Researcher: What is the target?

Modeller: An anti-anti-sigma factor from Propionibacteriales, possibly just one domain of it. The site spans leucine-rich helices, a neighbouring strand and loops, with several acidic side chains.

Researcher: The target sequence is: MRDVEVVDRGSHEIVVFLRGDIDDAMEHDLRAALREIALLEEINDLDRVVVDARDVTTMGRAGLCFLLNLERYGEGRFEVDLSALSRPALRALERSHWHHLPVEA

The starting binder, a nanobody, is: QVQLQESGGGLVQAGGSLRLSCAASGNISGLFITGWYRQAPGKERELVAGISVFGSTKYADSVKGRFTISRDNAKNTVYLQMNSLKPEDTAVYYCAVGRTLNSYRLSSMDYWGQGTQVTVSS

Computed backbone of the complex, before any changes:
Amino acid sequence: MRDVEVVDRGSHEIVVFLRGDIDDAMEHDLRAALREIALLEEINDLDRVVVDARDVTTMGRAGLCFLLNLERYGEGRFEVDLSALSRPALRALERSHWHHLPVEA
Amino acid sequence: QVQLQESGGGLVQAGGSLRLSCAASGNISGLFITGWYRQAPGKERELVAGISVFGSTKYADSVKGRFTISRDNAKNTVYLQMNSLKPEDTAVYYCAVGRTLNSYRLSSMDYWGQGTQVTVSS
């Protein structure tokens, strides 16, 4: 299973759901999600984007780049909240904490 | 269940340097952002520098070019190298960690250290 879903919750908040294997096969879908978030921010002036990744089974480079791009785009615009992560998603982020990722958007 | 211990503060002459350390212990899983803040007597606590899980950094305008934030992942320690110190840098310096990727708002930080005093004499 591979899924990314952008949900407008109102009140200047959206939730991005990530489910299953978030790997390089999802690059197109993840870029489309970023574009959708950008459009929603332009229209609604977002305060917060919540990433719900509790159902992620693996998170590869494409998933980490999605989060990095979200961090970059959100600077000065909205807060990115990561309070709902599966253990595999947590481990992937903690490995990037240990290793410097190339800064290539 | 997370403890942050600041160290490296002290008294230094204007123009001098100090290196602050923030060592994290306990269950640090899921904490993605670290900030250094300072509070002078009678003033509000303000962000000095921050670093994210991806290594993105942010600096207050008043310290750009003089202060550098860095991380030693093996030691779970974040550093603030403070060069060209001025008397207006005198404050208690606090480290804090949070669960967002990018928010340095005080309300977004989940755990705080006890602080370390930095005093810069003229």
């Amino acid at each position: 299973m591979r899924d990314v879903e952008v949900v407008d919750r109102g009140s200047h908040e959206i939730v991005v759901f990530l489910r299953g294997d978030i790997d390089d096969a999802m690059e197109h879908d993840l870029r489309a999600a970023l574009r959708e978030i950008a459009l929603l921010e332009e229209i609604n002036d977002l305060d917060r984007v919540v990433v719900d990744a509790r159902d992620v089974t693996t998170m590869g480079r494409a998933g980490l780049c999605f989060l990095l791009n979200l961090e970059r785009y959100g600077e000065g615009r909205f807060e990115v909240d990561l309070s709902a992560l599966s253990r595999p998603a947590l481990r992937a982020l903690e490995r990037s904490h240990w290793h410097h990722l190339p800064v290539e958007a | 269940q997370v403890q942050l211990q600041e160290s490296g503060g002290g008294l230094v002459q204007a123009g001098g340097s100090l290196r602050l350390s923030c060592a994290a212990s306990g269950n640090i899983s899921g904490l993605f952002i670290t900030g250094w803040y300072r509070q002078a007597p009678g003033k509000e606590r303000e962000l000095v520098a921050g670093i994210s899980v991806f290594g993105s950094t942010k600096y207050a305008d008043s310290v750009k070019g003089r202060f550098t934030i860095s991380r030693d992942n093996a030691k779970n320690t974040v550093y603030l190298q403070m060069n060209s110190l001025k008397p207006e840098d005198t404050a208690v310096y606090y480290c804090a960690v949070g669960r967002t990727l990018n928010s340095y708002r005080l309300s977004s930080m989940d755990y705080w250290g006890q602080g370390t005093q930095v005093t810069v004499s003229s």

Modeller: Numbering runs sequentially along each chain, without an antibody scheme. Every structure and every statement about binding here comes from computation, not measurement.

Researcher: What does phenylalanine do in place of the binder's Leu101, in CDR3?

Modeller: Predicted affinity falls sharply. The leucine rests against target Glu71, Val80 and Leu82, and its backbone hydrogen-bonds to Val80's. The candidate has no reliable pose, so the ring may fit this spot poorly.

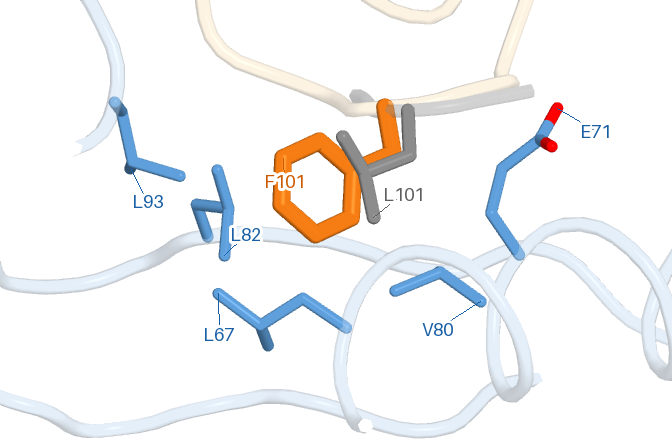
Phenylalanine in place of binder Leu101 near target Glu71, Val80 and Leu82, with the old side chain gray, the new orange and target residues blue. In every panel, a dashed line is a polar contact in that particular model; the description keeps to bonds found in a majority of the models.

Researcher: And glutamine in place of Val53, in CDR2?

Modeller: Predicted affinity falls. Valine only grazes target Leu93, Ser96 and His97. Glutamine hydrogen-bonds to Leu93's backbone, but binder Phe54 loses touch with the target's Leu101. The new bond apparently doesn't compensate.

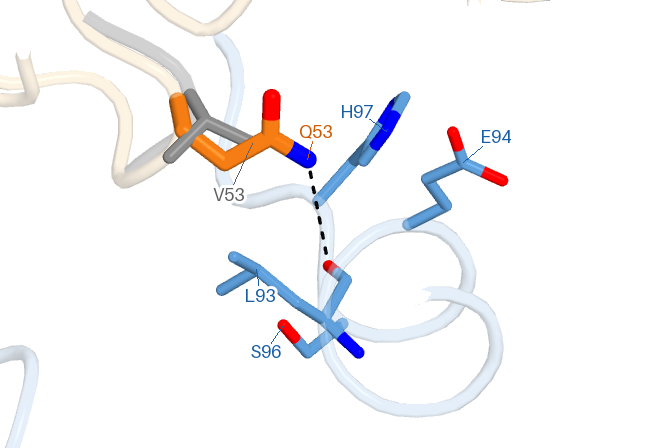
Glutamine in place of binder Val53, near target Leu93, Ser96 and His97.

Researcher: Take methionine in place of CDR1's Phe32, with lysine in place of CDR3's Asn102.

Modeller: Predicted affinity drops steeply, and no dependable pose emerges. Phe32 lies against target Leu82, Leu85, Leu90 and Leu93, while Asn102 hydrogen-bonds to the backbone of target Phe78 and Val80. Either replacement could be responsible.

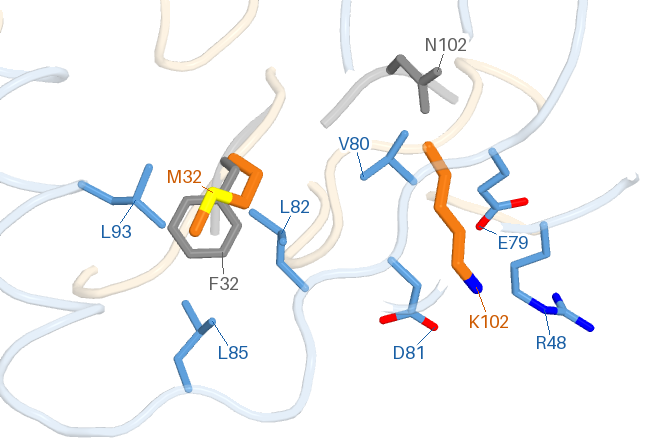
Methionine and lysine in place of binder Phe32 and Asn102, overlaid on the earlier pose near target Val80, Leu82 and Leu93.

Researcher: What about asparagine in place of Phe54, in CDR2?

Modeller: There is a large fall in predicted affinity, with the pose left uncertain. The ring nestles among the target's Leu67, Leu68, Glu71, Leu93 and Leu101. A small polar amide probably cannot cover so oily a surface.

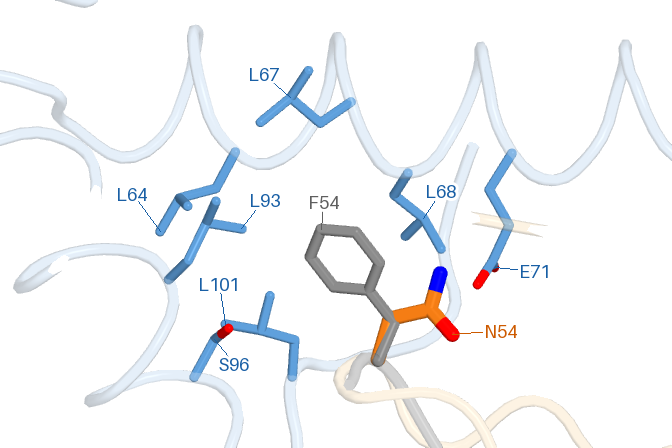
Asparagine in place of binder Phe54, overlaid on the earlier pose near target Leu67, Leu68 and Leu93.

Researcher: Phenylalanine in place of Tyr104, in CDR3?

Modeller: Predicted affinity falls a long way. Only a hydroxyl goes, and neither residue touches the target consistently, so the contacts offer no explanation.

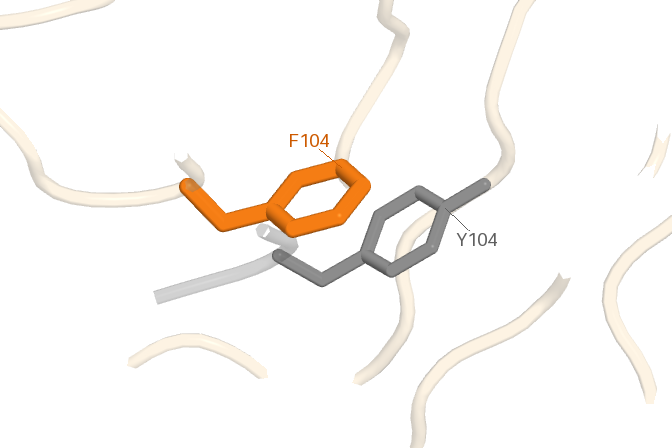
Phenylalanine in place of binder Tyr104, with no target residue close enough to draw.

Researcher: How does phenylalanine fare in place of Ser29, in CDR1?

Modeller: It lowers predicted affinity. Serine hydrogen-bonds to target Glu94, whereas the ring finds no lasting partner. Binder Arg99 and Thr100 gain backbone bonds to target Leu82 and Val80, seemingly too little to offset the loss.

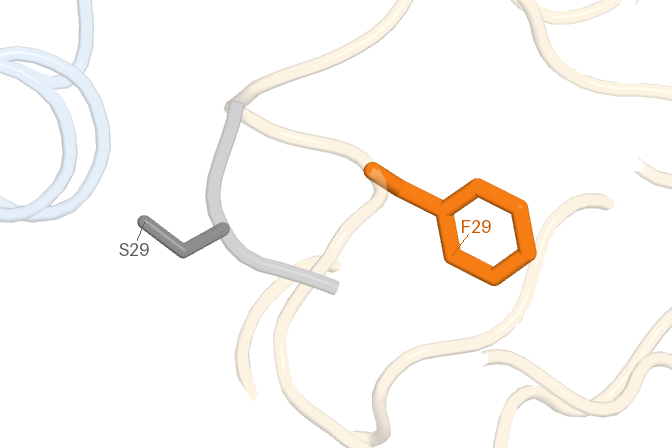
Phenylalanine in place of binder Ser29, with the old binder overlaid on the new pose.

Researcher: And aspartate in place of Ser56, in CDR2?

Modeller: Predicted affinity rises. Serine hydrogen-bonds to target Glu71. Aspartate puts a like charge against that glutamate, but forms a salt bridge with target Arg72, which plausibly outweighs the repulsion. This candidate becomes the working design.

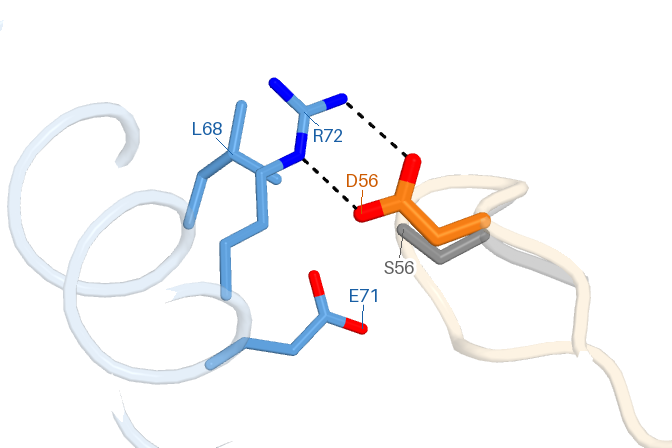
Aspartate in place of binder Ser56, near target Glu71 and Arg72.

Researcher: Then tyrosine in place of Asp56, with asparagine in place of CDR3's Ser103?

Modeller: Predicted affinity falls sharply. Tyrosine leans on target Glu71, Arg72 and Glu75 but gives up the salt bridge. Asparagine adds a hydrogen bond to target Glu79, which serine only touches. Meanwhile binder Ser108 loses its bond to Glu79, and binder Leu101 parts from target Leu67. Neither replacement can be singled out, and Asp56 stays.

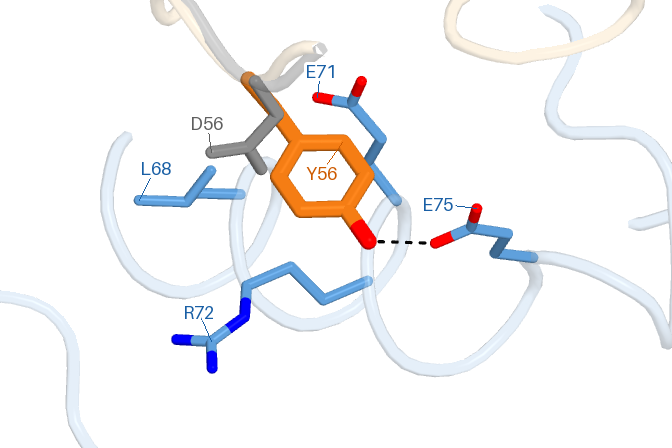
Tyrosine in place of binder Asp56, near target Glu71, Arg72 and Glu75.

Researcher: What of phenylalanine in place of CDR1's Leu31, with glutamate in place of CDR3's Ser107?

Modeller: This pair raises predicted affinity, and both enter the working design. Neither position keeps contact with the target, before or after. Binder Lys58 now touches target Glu75, so the effect may be indirect, but its source is unclear.

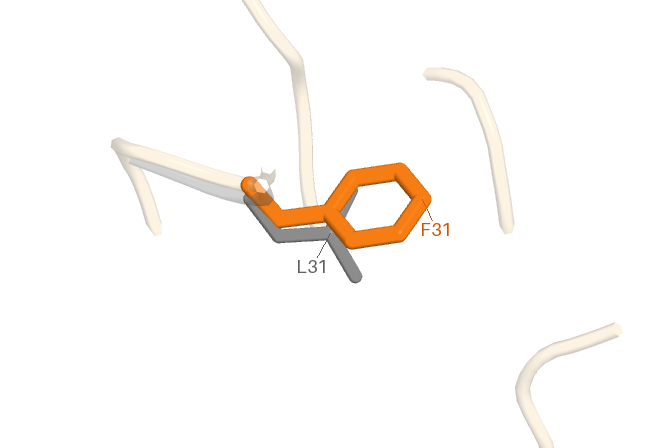
Phenylalanine in place of binder Leu31, with no target residue within drawing range.

Researcher: Serine in place of Gly30, in CDR1, and serine in place of Thr100, in CDR3?

Modeller: Predicted affinity falls heavily, with no trustworthy pose. Gly30's backbone hydrogen-bonds to target Glu94, and Thr100 rests on target Val80. Either contact might be disturbed.

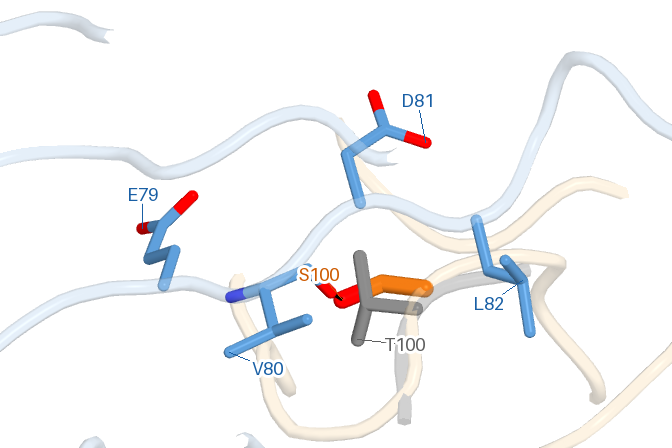
Serine in place of binder Thr100, near target Glu79, Val80 and Asp81.

Researcher: How about tryptophan in place of Tyr104?

Modeller: The fall in predicted affinity is large. Neither ring holds a target contact, yet binder Ser52 loses its hydrogen bond to target Glu71, and binder Lys58 leaves target Glu75. Since phenylalanine also fares badly, tyrosine may support the binder's own shape.

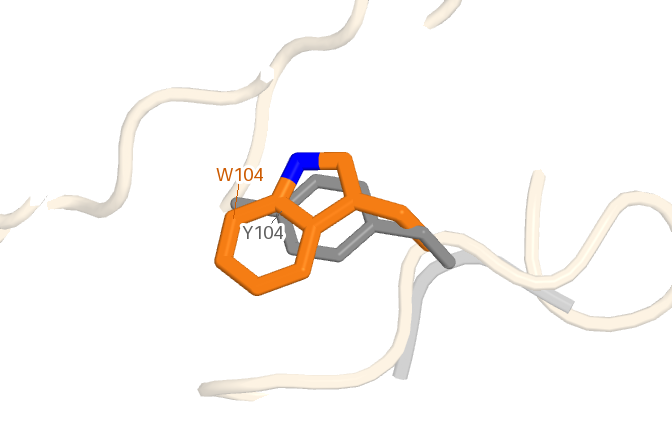
Tryptophan in place of binder Tyr104, with no target residue near enough to show.

Researcher: Tyrosine in place of Phe32?

Modeller: Predicted affinity declines. The ring keeps target Leu82, Leu90 and Leu93 but loses Leu85, and binder Lys58 again leaves target Glu75. A hydroxyl is probably unwelcome among these leucines.

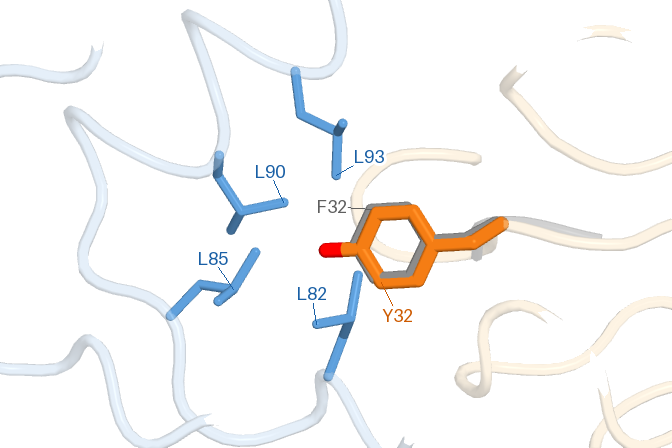
Tyrosine in place of binder Phe32, near target Leu82, Leu85, Leu90 and Leu93.

Researcher: Consider isoleucine in place of CDR2's Ser52, with methionine in place of Asn102.

Modeller: Predicted affinity drops steeply, and the pose is unresolved. These nonpolar side chains cannot reproduce Ser52's hydrogen bond to target Glu71 or Asn102's to the target backbone. Either loss could matter.

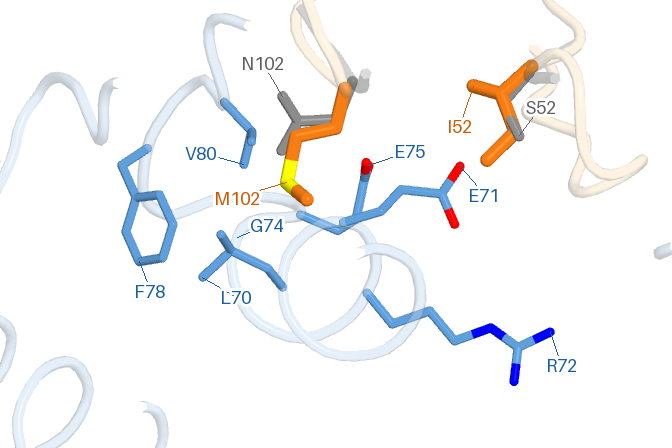
Isoleucine and methionine in place of binder Ser52 and Asn102, overlaid on the earlier pose near target Glu71, Phe78 and Val80.

Researcher: Within CDR3, threonine in place of Arg99 and glutamate in place of Ser103?

Modeller: Predicted affinity falls sharply, without a credible pose. Arg99 only brushes target Leu82, while Ser103 by now hydrogen-bonds to target Glu79. Repulsion between glutamates is plausible, though the threonine may contribute.

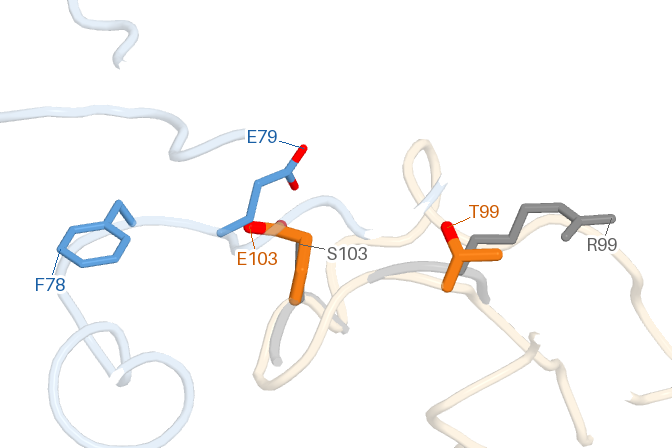
Threonine and glutamate in place of binder Arg99 and Ser103, overlaid on the earlier pose near target Phe78 and Glu79.

Researcher: What does proline do in place of Gly30?

Modeller: Predicted affinity goes down. Proline lacks a backbone NH, and the bond to target Glu94 disappears. It just grazes target Leu90, which binder Ser29 now touches, and binder Lys58 loses target Glu75.

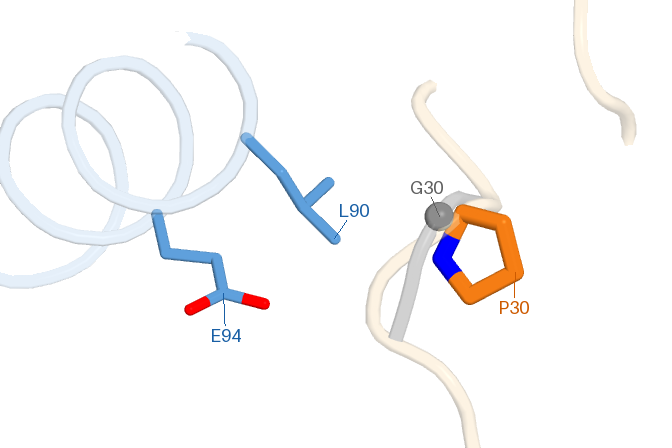
Proline in place of binder Gly30, near target Leu90 and Glu94.

Researcher: And serine in place of Gly30, by itself?

Modeller: Predicted affinity falls, though less than with the earlier serine pair. Serine skims target Leu90, binder positions 29 and 30 both lose target Glu94, and the Lys58 contact goes again. Serine keeps its NH, so this loop may need glycine's smallness or flexibility.

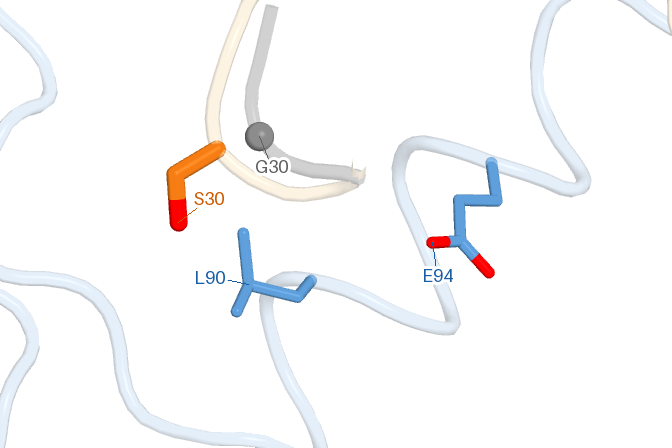
Serine in place of binder Gly30, near target Leu90 and Glu94.

Researcher: Phenylalanine in place of Asp56, with lysine in place of Thr100?

Modeller: Predicted affinity rises, and both join the working design. The ring lies against target Leu68, Glu71 and Arg72, giving up the salt bridge but removing the like-charge conflict. Lysine touches target Asp81, a suitable opposite charge, where threonine touches Val80. Binder Val53 gains packing and a backbone hydrogen bond with target Trp98, although binder Phe32 loses target Leu85 and binder Lys58 loses target Glu75. The credit cannot be divided between the replacements.

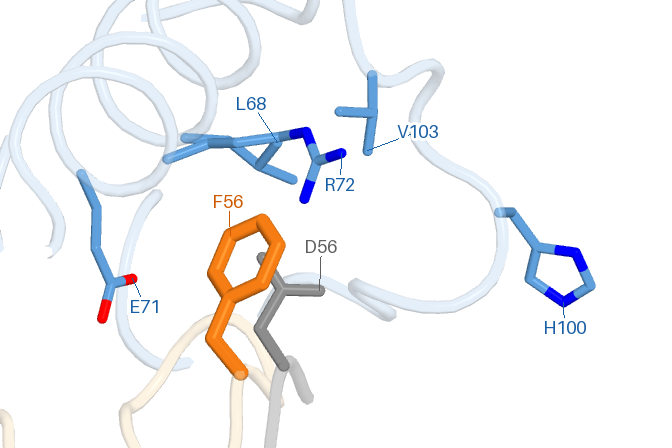
Phenylalanine in place of binder Asp56, near target Leu68, Glu71 and Arg72.

Researcher: What about tyrosine in place of Ser29, with methionine in place of the binder's Leu101?

Modeller: Predicted affinity falls steeply, and no convincing pose forms. The pair puts at risk both serine's bond to target Glu94 and leucine's fit against target Val80 and Leu82. Both positions also respond poorly to phenylalanine, so either may be the cause.

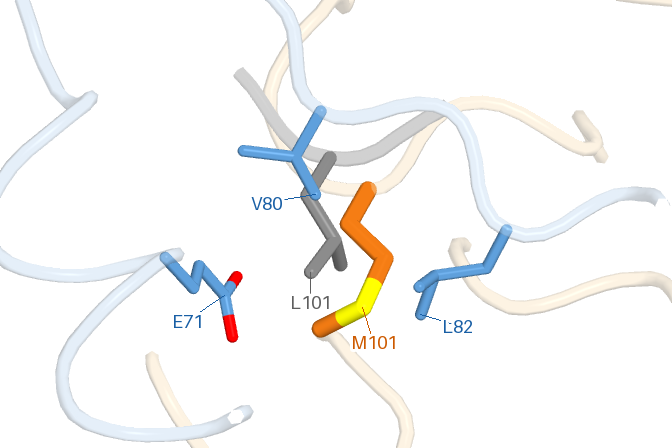
Methionine in place of binder Leu101, near target Glu71, Val80 and Leu82.

Researcher: Which design comes out best?

Modeller: The one carrying Phe31, Phe56, Lys100 and Glu107. Its predicted affinity is far above the starting design's, and its interface is modelled with confidence.

Its sequence is: QVQLQESGGGLVQAGGSLRLSCAASGNISGFFITGWYRQAPGKERELVAGISVFGFTKYADSVKGRFTISRDNAKNTVYLQMNSLKPEDTAVYYCAVGRKLNSYRLESMDYWGQGTQVTVSS

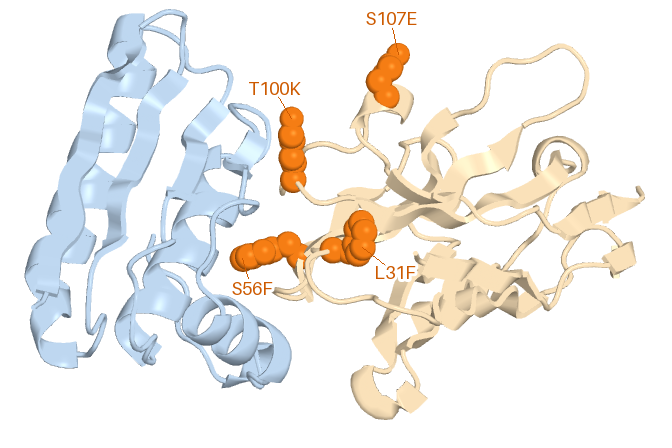
The final complex, target pale blue and binder pale orange, with side chains that differ from the start as orange spheres.

Researcher: So what does this target want from a binder?

Modeller: The predictions favor nonpolar cover for its leucines: binder Phe32 on target Leu82, Leu90 and Leu93, and binder Val53, Phe54 and Phe56 across target Leu67, Leu68, Leu93 and Trp98. Leucine suits binder position 101, where the backbone pairs with target Val80.

Around that core they favor compact hydrogen-bonding residues: binder Ser29 and Gly30 for target Glu94, Ser52 for target Glu71, Ser103 for target Glu79, and Asn102 for the target backbone, finally at Glu71, Gly74 and Phe78. Binder Lys100 sits by target Asp81. Support for Phe56, Lys100, Ser52, Asn102 and Ser103 comes from paired replacements, so it is less certain.

They disfavor polar replacements at binder positions 32, 53 and 54, rings at 29 and 101, and replacing Gly30 or Tyr104, even though that tyrosine has no steady hold on the target.